# Shaping an antibody interface against a DUF1508 protein

How can an antibody hold a surface where charged side chains sit among small nonpolar patches? Burying a charge costs it its contact with water, so it usually needs a polar partner, while nonpolar patches call for a close fit. The target here, a DUF1508 domain-containing protein from Hyphomicrobiales, poses both problems along a helix and a neighboring loop and strand.

Target sequence: MVSMIVFKPNPHALRVTPSAKEPGRFDWSIARDGVVVRQSVRSFGSEGASEADGDVAFREITARWQSAR

Starting antibody Fv: VH: EVQLVQSGAEVKKPGESLKISCKGSGYDVTTYWIGWVRQMPGKGLEWMGDILLLISATTYSEKFKVQVTISADKSISTAYLQWSSLKASDTAMYYCARAKTFRESLTLYVFDYWGQGTLVTVSS VL: DIVMTQTPLSLSVTPGQPASISCRSSQSLLYIGDNNGLHWYLQKPGQSPQLLIYKASNRFSGVPDRFSGSGSGTDFTLKISRVEAEDVGVYYCSQGTEFPFTFGQGTKVEIK

In silico complex, binder last:
Amino acid sequence: MVSMIVFKPNPHALRVTPSAKEPGRFDWSIARDGVVVRQSVRSFGSEGASEADGDVAFREITARWQSAR
Amino acid sequence: EVQLVQSGAEVKKPGESLKISCKGSGYDVTTYWIGWVRQMPGKGLEWMGDILLLISATTYSEKFKVQVTISADKSISTAYLQWSSLKASDTAMYYCARAKTFRESLTLYVFDYWGQGTLVTVSS
Amino acid sequence: DIVMTQTPLSLSVTPGQPASISCRSSQSLLYIGDNNGLHWYLQKPGQSPQLLIYKASNRFSGVPDRFSGSGSGTDFTLKISRVEAEDVGVYYCSQGTEFPFTFGQGTKVEIK
Repeated sequence: MVSMIVFKPNPHALRVTPSAKEPGRFDWSIARDGVVVRQSVRSFGSEGASEADGDVAFREITARWQSAR
Repeated sequence: EVQLVQSGAEVKKPGESLKISCKGSGYDVTTYWIGWVRQMPGKGLEWMGDILLLISATTYSEKFKVQVTISADKSISTAYLQWSSLKASDTAMYYCARAKTFRESLTLYVFDYWGQGTLVTVSS
Repeated sequence: DIVMTQTPLSLSVTPGQPASISCRSSQSLLYIGDNNGLHWYLQKPGQSPQLLIYKASNRFSGVPDRFSGSGSGTDFTLKISRVEAEDVGVYYCSQGTEFPFTFGQGTKVEIK
């Protein structure tokens, strides 16, 4: 009987939060296994704009992670 | 009322160029990814790639990366799918779809609203 | 690429009877927070696909409660508790967890 290899799920998560420095604006961060590994360098005027910027970075970091598996 | 309206059916010959469109309305189109999905006659669904209109960021399926160009004009909330030289094997229905991202799980994408489709027929 | 495998590929159902469609992925679709990036679509004859179930078990807006999804990891099921005439079409599972996004082959559901 051949054992199935179980691949680890993608450990990254993107969060969008209100900016502490700039009220009314939004930051993003990406954590790997709960530890922040990347974050926005500027704030955004809406949650949607912050998500969009962060999602581009998220796609990059997860693609590199997928390649290294 | 989220809507994605695609350009009309096309009948083309091999070697001709083509650009089809997908216009979104009823939401902030610029902050969502719009994906392109091919359905060959009698076949299933194939994701081709997507675009985030706000900054024209694109992701391509490796299968389609050199065959098509995905672009947008965010000023009119429109995404495009383009061929520089059509082949008979490009005959298919092409859908655009809006990708919803879940905030707590932004790796999870689902196509919640779809355009009506654009039938492209390429024949001699 | 994550391969999505549906069974059966075709299903003929007496009206009012249940239907069940299986989807298996070549790798786990389980994401943080017990979320699975597995979705179900219905393409009715002559129509665009429409979202039915997202994240394995959540019904999309306007989808009747006779549709339910279950499963986690690599094995997922779509159930229709009582098939109606309007439920005919091709059902696709899809993963939205990693690129490229991929679909199952489809399961054609017909009324007999």

All structures and binding effects described here are computational predictions, with no experimental measurement behind them. HC and LC mark the binder's heavy and light chains, each numbered sequentially and not by an antibody convention. Each step modifies the current lead, meaning the best design so far, and is compared with it.

## Step 1: HC T107→G

HC T107, in CDR-H3, rests against F58 on the target's helix. The model predicts greatly improved binding for HC T107→G, which becomes the current lead.

Glycine only grazes target D55 and F58, but LC Y31 now lies against that phenylalanine, and HC L106 reaches target R15. Removing the side chain probably lets neighboring residues settle closer, and glycine's flexible backbone may help.

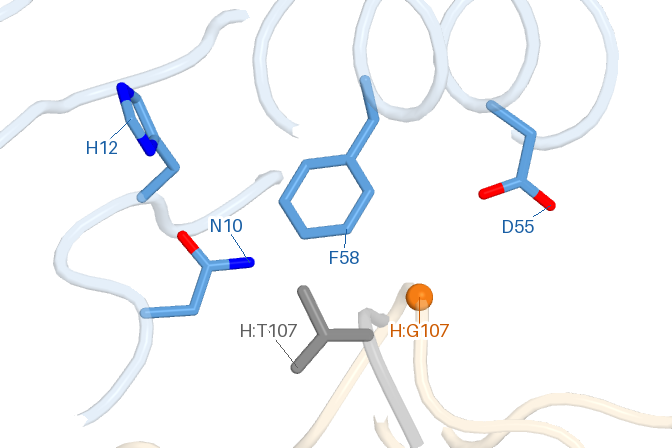
HC T107→G near target N10, H12, D55 and F58, with the old side chain gray, the new residue orange and target residues blue. Each close-up shows one of several predicted models, with close polar atoms joined by dashes; only those that persist from model to model count as bonds in the text.

## Step 2: HC G107→L

HC G107 sits just within reach of target D55 and F58. The binder bearing leucine here is predicted to underperform the current lead by a wide margin.

Leucine contacts target L14, D55 and F58, yet LC Y31 loses target F58. The added bulk may hold nearby surfaces apart, so a residue can gain contacts at the interface's expense. Glycine stays.

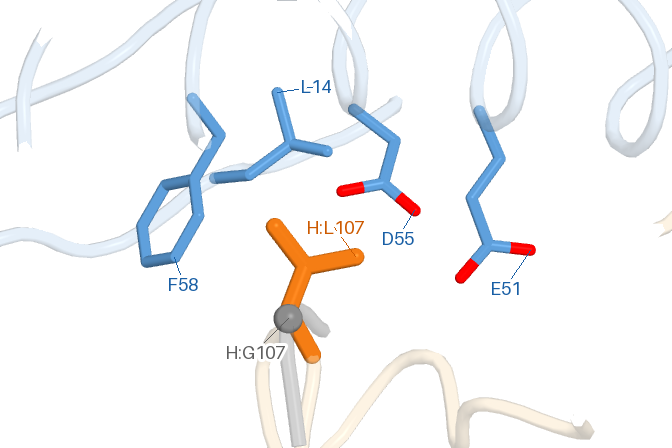
HC G107→L with target L14, E51, D55 and F58.

## Step 3: LC Y31→N

LC Y31, in CDR-L1, lies against target N10 and F58 and hydrogen-bonds to the backbone of target H12. In the model, changing it to asparagine appears highly detrimental to binding.

Asparagine merely brushes target N10. Although it can form hydrogen bonds, it probably lacks the reach and broad ring needed to span the target's loop and helix. Tyrosine is kept.

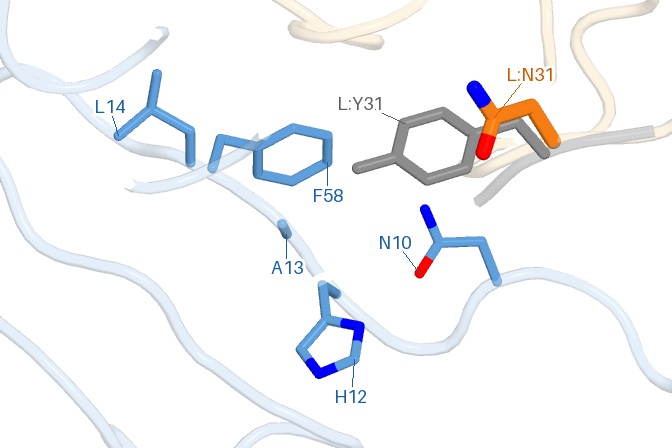
LC Y31→N with target N10, H12, A13, L14 and F58.

## Step 4: HC W33→F

HC W33, in CDR-H1, covers target V56 and R59. Changing it to phenylalanine loosens the predicted grip considerably.

The smaller ring keeps target R59 but loses V56, and the hydrogen bond from LC Y31 to target H12 also disappears. Aromatic character alone seems insufficient without tryptophan's larger surface, and the change is dropped.

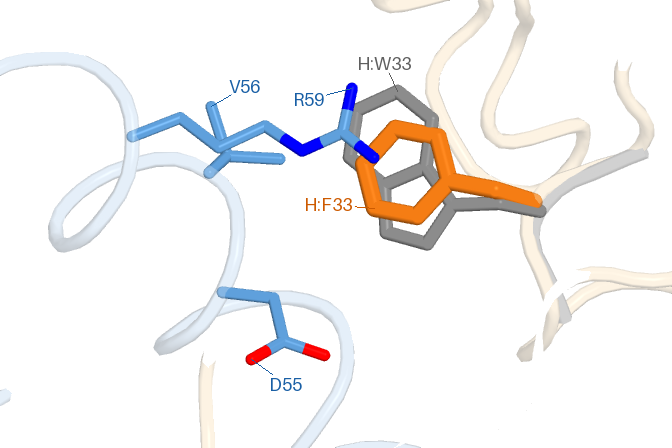
HC W33→F with target D55, V56 and R59.

## Step 5: HC G107→N + LC L30→K

HC G107 skims target D55 and F58, while LC L30, in CDR-L1, lightly touches target P9. Versus the current lead, the asparagine and lysine variant is predicted to bind worse.

Asparagine leans on target F58, lysine grazes target P9 and N10, and LC Y31 again loses target F58. This fits crowding at HC position 107, although the effects of the paired changes cannot be separated. Neither is kept.

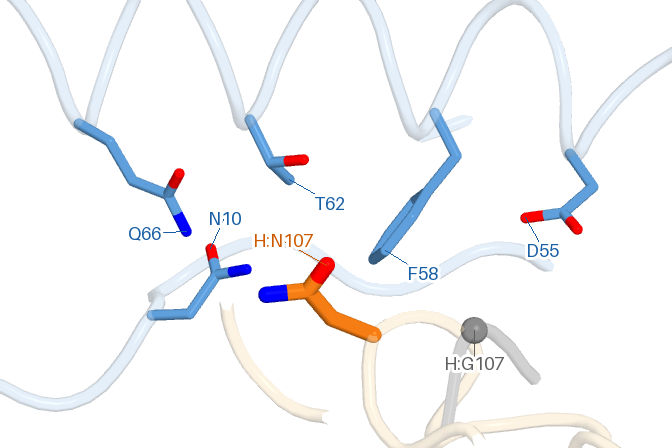
HC G107→N with target N10, D55, F58, T62 and Q66.

## Step 6: LC E98→A

LC E98, in CDR-L3, contacts target Q66 and forms a salt bridge with target R69. The model predicts severely impaired binding for LC E98→A.

Alanine makes no lasting target contact, and HC Y109 stops resting against target D55. The likeliest cost is the lost charge pair, which a methyl group cannot replace. Glutamate stays.

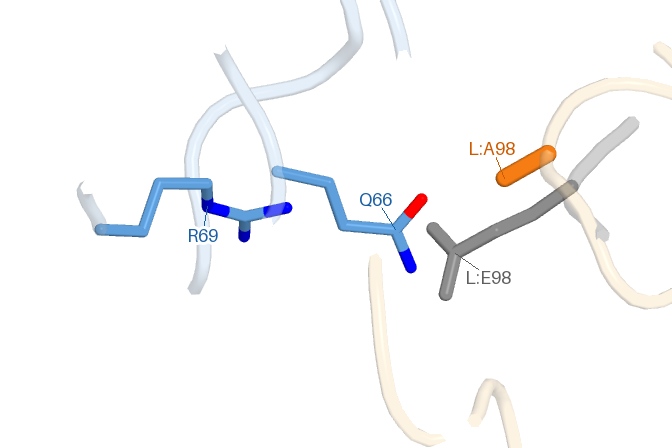
LC E98→A with target Q66 and R69.

## Step 7: HC Y109→S + LC I32→T

HC Y109, in CDR-H3, lies against target D55 and R59 and hydrogen-bonds to the aspartate. LC I32, in CDR-L1, covers target P11 and A13. The binder bearing serine and threonine at these positions is predicted to fall far short of the current lead.

Serine scarcely reaches target R59, and threonine keeps only target A13. Both changes remove nonpolar surface, so either could contribute, and both are dropped.

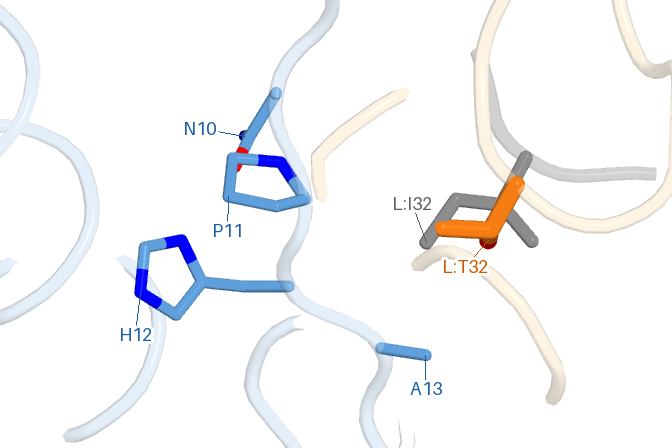
LC I32→T with target N10, P11, H12 and A13.

## Step 8: LC I32→F

LC I32, which meets target P11 and A13, now becomes phenylalanine. This appears strongly detrimental to modelled binding.

The ring retains only target A13. Next door, LC Y31 loses target N10 and its hydrogen bond to target H12, while HC Y109 loses its packing against target D55. A larger, rigid side chain may fit poorly here and displace its neighbors. Isoleucine stays.

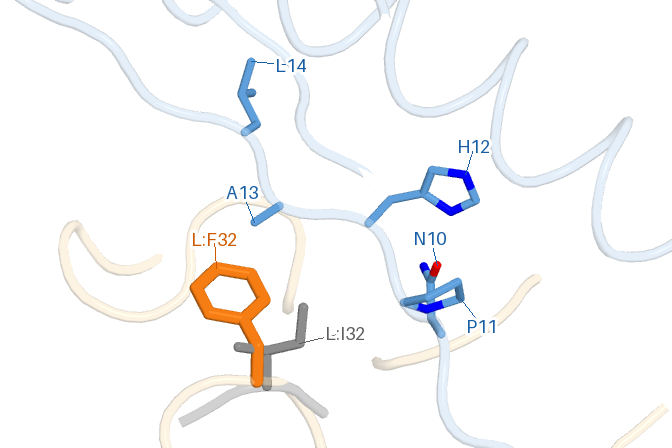
LC I32→F with target N10, P11, H12, A13 and L14.

## Step 9: HC T31→F + LC E98→N

HC T31, in CDR-H1, sits over target G48 and A49, and LC E98 engages target Q66 and R69. With phenylalanine and asparagine in their places, the predicted grip is much looser.

Phenylalanine touches the same residues as threonine. Asparagine keeps target Q66 but forfeits the salt bridge, and HC Y109 again loses packing against target D55. The resemblance to step 6 points to the missing charge, though phenylalanine may also contribute. Neither change is kept.

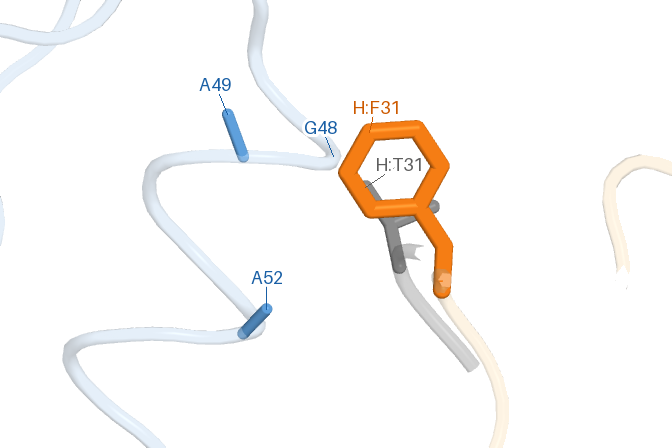
HC T31→F with target G48, A49 and A52.

## Step 10: HC Y109→N

Here HC Y109, the partner of target D55 and R59, changes alone. Versus the current lead, the asparagine variant is expected to bind worse.

Asparagine loses target D55 and only brushes R59, while HC L106 loses target R15 and E51. Tyrosine may therefore support the surrounding CDR-H3 loop as well as touching the helix. It is retained.

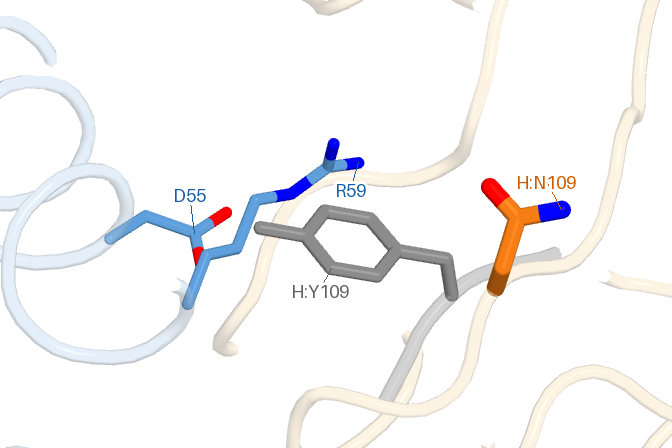
HC Y109→N with target D55 and R59.

## Step 11: HC L106→Y

HC L106, in CDR-H3, nestles against target L14, R15 and E51. The model predicts impaired binding for HC L106→Y.

Tyrosine keeps target L14 and E51 and adds a hydrogen bond to the latter, but loses R15. LC Y31 gains a hydrogen bond to target N10 while losing its links to H12 and F58, and HC Y109 loses packing against target D55. The new bonds apparently do not repay the disturbed fit, so leucine stays.

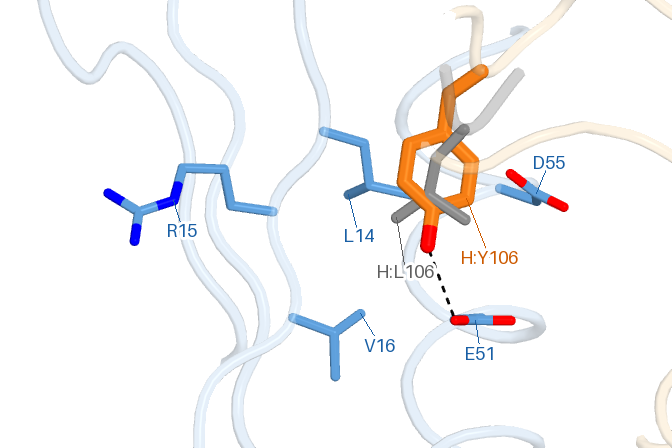
HC L106→Y with target L14, R15, V16, E51 and D55.

## Step 12: HC L52→V + HC Y109→Q

HC L52, in CDR-H2, rests on target A52, and HC Y109 spans target D55 and R59. The binder bearing valine and glutamine here is predicted to underperform the current lead substantially.

Valine only skims target A52 and V56. Glutamine hydrogen-bonds to target R59 but loses D55. Elsewhere, HC L54 gains target A49, while HC L106 loses target R15 and LC Y31 loses target F58. Poorer packing at either changed position could be responsible, and the pair is dropped.

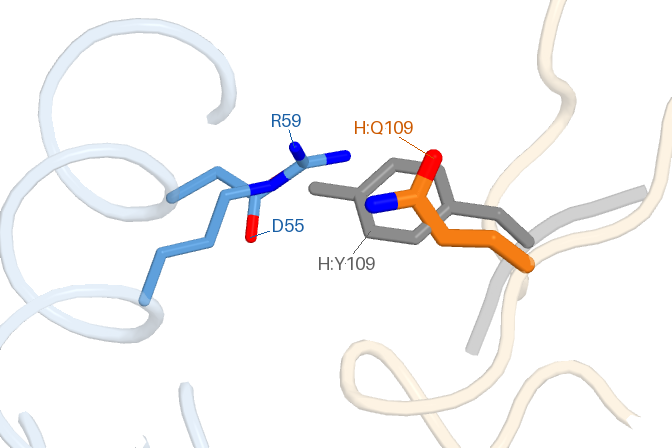
HC Y109→Q with target D55 and R59.

## Step 13: LC F99→Y

LC F99, in CDR-L3, lies against target R59. Adding a hydroxyl to make tyrosine appears very detrimental to predicted binding.

Tyrosine preserves that packing, hydrogen-bonds to target R59 and bonds through its backbone to target Q66. These contacts do not explain the result. Phenylalanine stays.

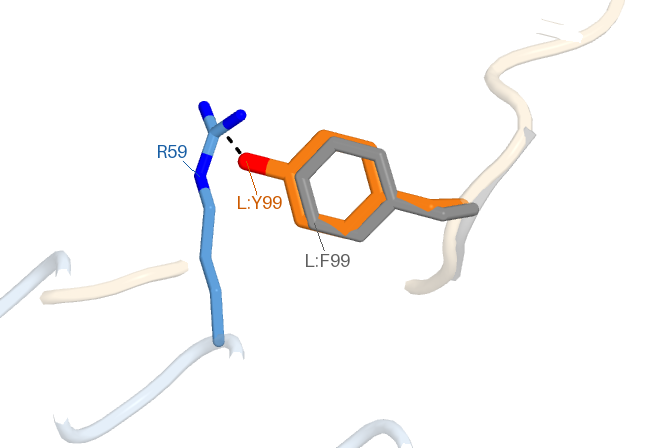
LC F99→Y with target R59.

## Step 14: HC I55→R + HC F111→L

HC I55, in CDR-H2, grazes target V56, while HC F111, in CDR-H3, has no persistent target contact. Changing them to arginine and leucine tightens the predicted grip, and this variant becomes the current lead.

Arginine forms a salt bridge with target D53 and lies along V56, which suits its charged tip and hydrocarbon stem. Leucine makes no lasting contact, and LC Y31 loses target F58. The new charge pair is a plausible source of the gain, but an indirect effect of leucine cannot be excluded.

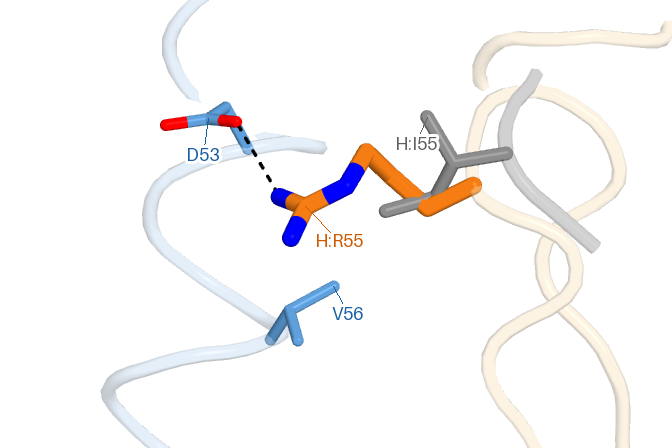
HC I55→R with target D53 and V56.

## Step 15: HC T59→Y + LC Q27→Y

HC T59, in CDR-H2, hydrogen-bonds to target R59, and LC Q27, in CDR-L1, touches target F7. Versus the current lead, the variant with both tyrosines is predicted to bind better, and both are carried forward.

HC Y59 trades the hydrogen bond for packing against target R59, while LC Y27 contacts target F7 and R69. Aromatic rings often pair well with arginine's flat charged group, which may help at either position.

Other contacts shift too. HC T31 gains target A52, HC T101 hydrogen-bonds to target E51, and HC F102 gains target A13. Meanwhile, HC L106 loses target L14 and E51, and HC Y109 loses its hydrogen bond to target D55. Neither change can take sole credit.

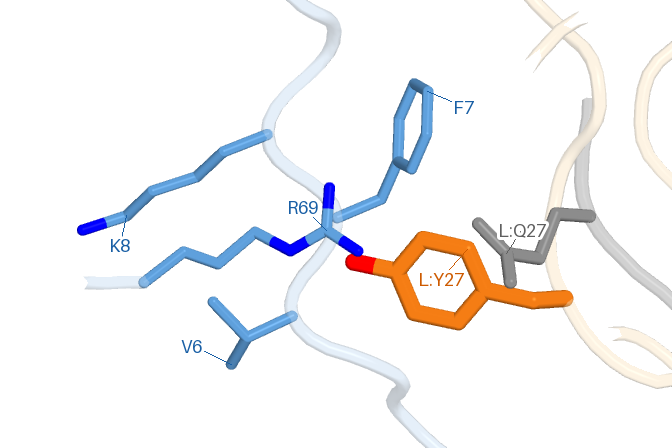
LC Q27→Y with target V6, F7, K8 and R69.

## The resulting design

The best-ranked variant carries HC I55→R + HC T59→Y + HC T107→G + HC F111→L + LC Q27→Y. It is predicted to bind far better than the start, and its interface is modelled with confidence.

Final sequence: VH: EVQLVQSGAEVKKPGESLKISCKGSGYDVTTYWIGWVRQMPGKGLEWMGDILLLRSATYYSEKFKVQVTISADKSISTAYLQWSSLKASDTAMYYCARAKTFRESLGLYVLDYWGQGTLVTVSS VL: DIVMTQTPLSLSVTPGQPASISCRSSYSLLYIGDNNGLHWYLQKPGQSPQLLIYKASNRFSGVPDRFSGSGSGTDFTLKISRVEAEDVGVYYCSQGTEFPFTFGQGTKVEIK

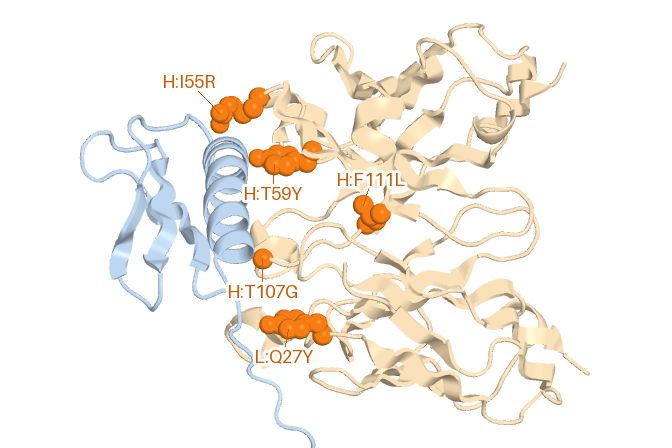
The whole final complex, with the target pale blue, the binder pale orange and side chains that differ from the start as orange spheres.

## What this target wants from a binder

The predictions favor complementary charges. LC E98 pairs with target R69, HC R55 with target D53, HC D50 with target R59, and HC R103 with target E47 and E51. Of these, only LC E98 is tested in isolation.

They also favor large aromatics at HC W33, over target V56 and R59, and at LC Y31, between the target's loop and helix. Tyrosines at HC 59 and LC 27 are favored as a pair, and the untested HC F102 spans strand and helix in the final model. Tyrosine is preferred to smaller polar residues at HC 109, although it is not among the main final contacts.

Elsewhere, the predictions favor restraint: glycine at HC 107, leucine at HC 106, isoleucine at LC 32 and phenylalanine at LC 99. They argue against enlarging these residues, shrinking HC W33 or LC Y31, or removing the charge of LC E98. An added contact or hydrogen bond does not by itself mean better predicted binding, so each change is best judged across the whole interface.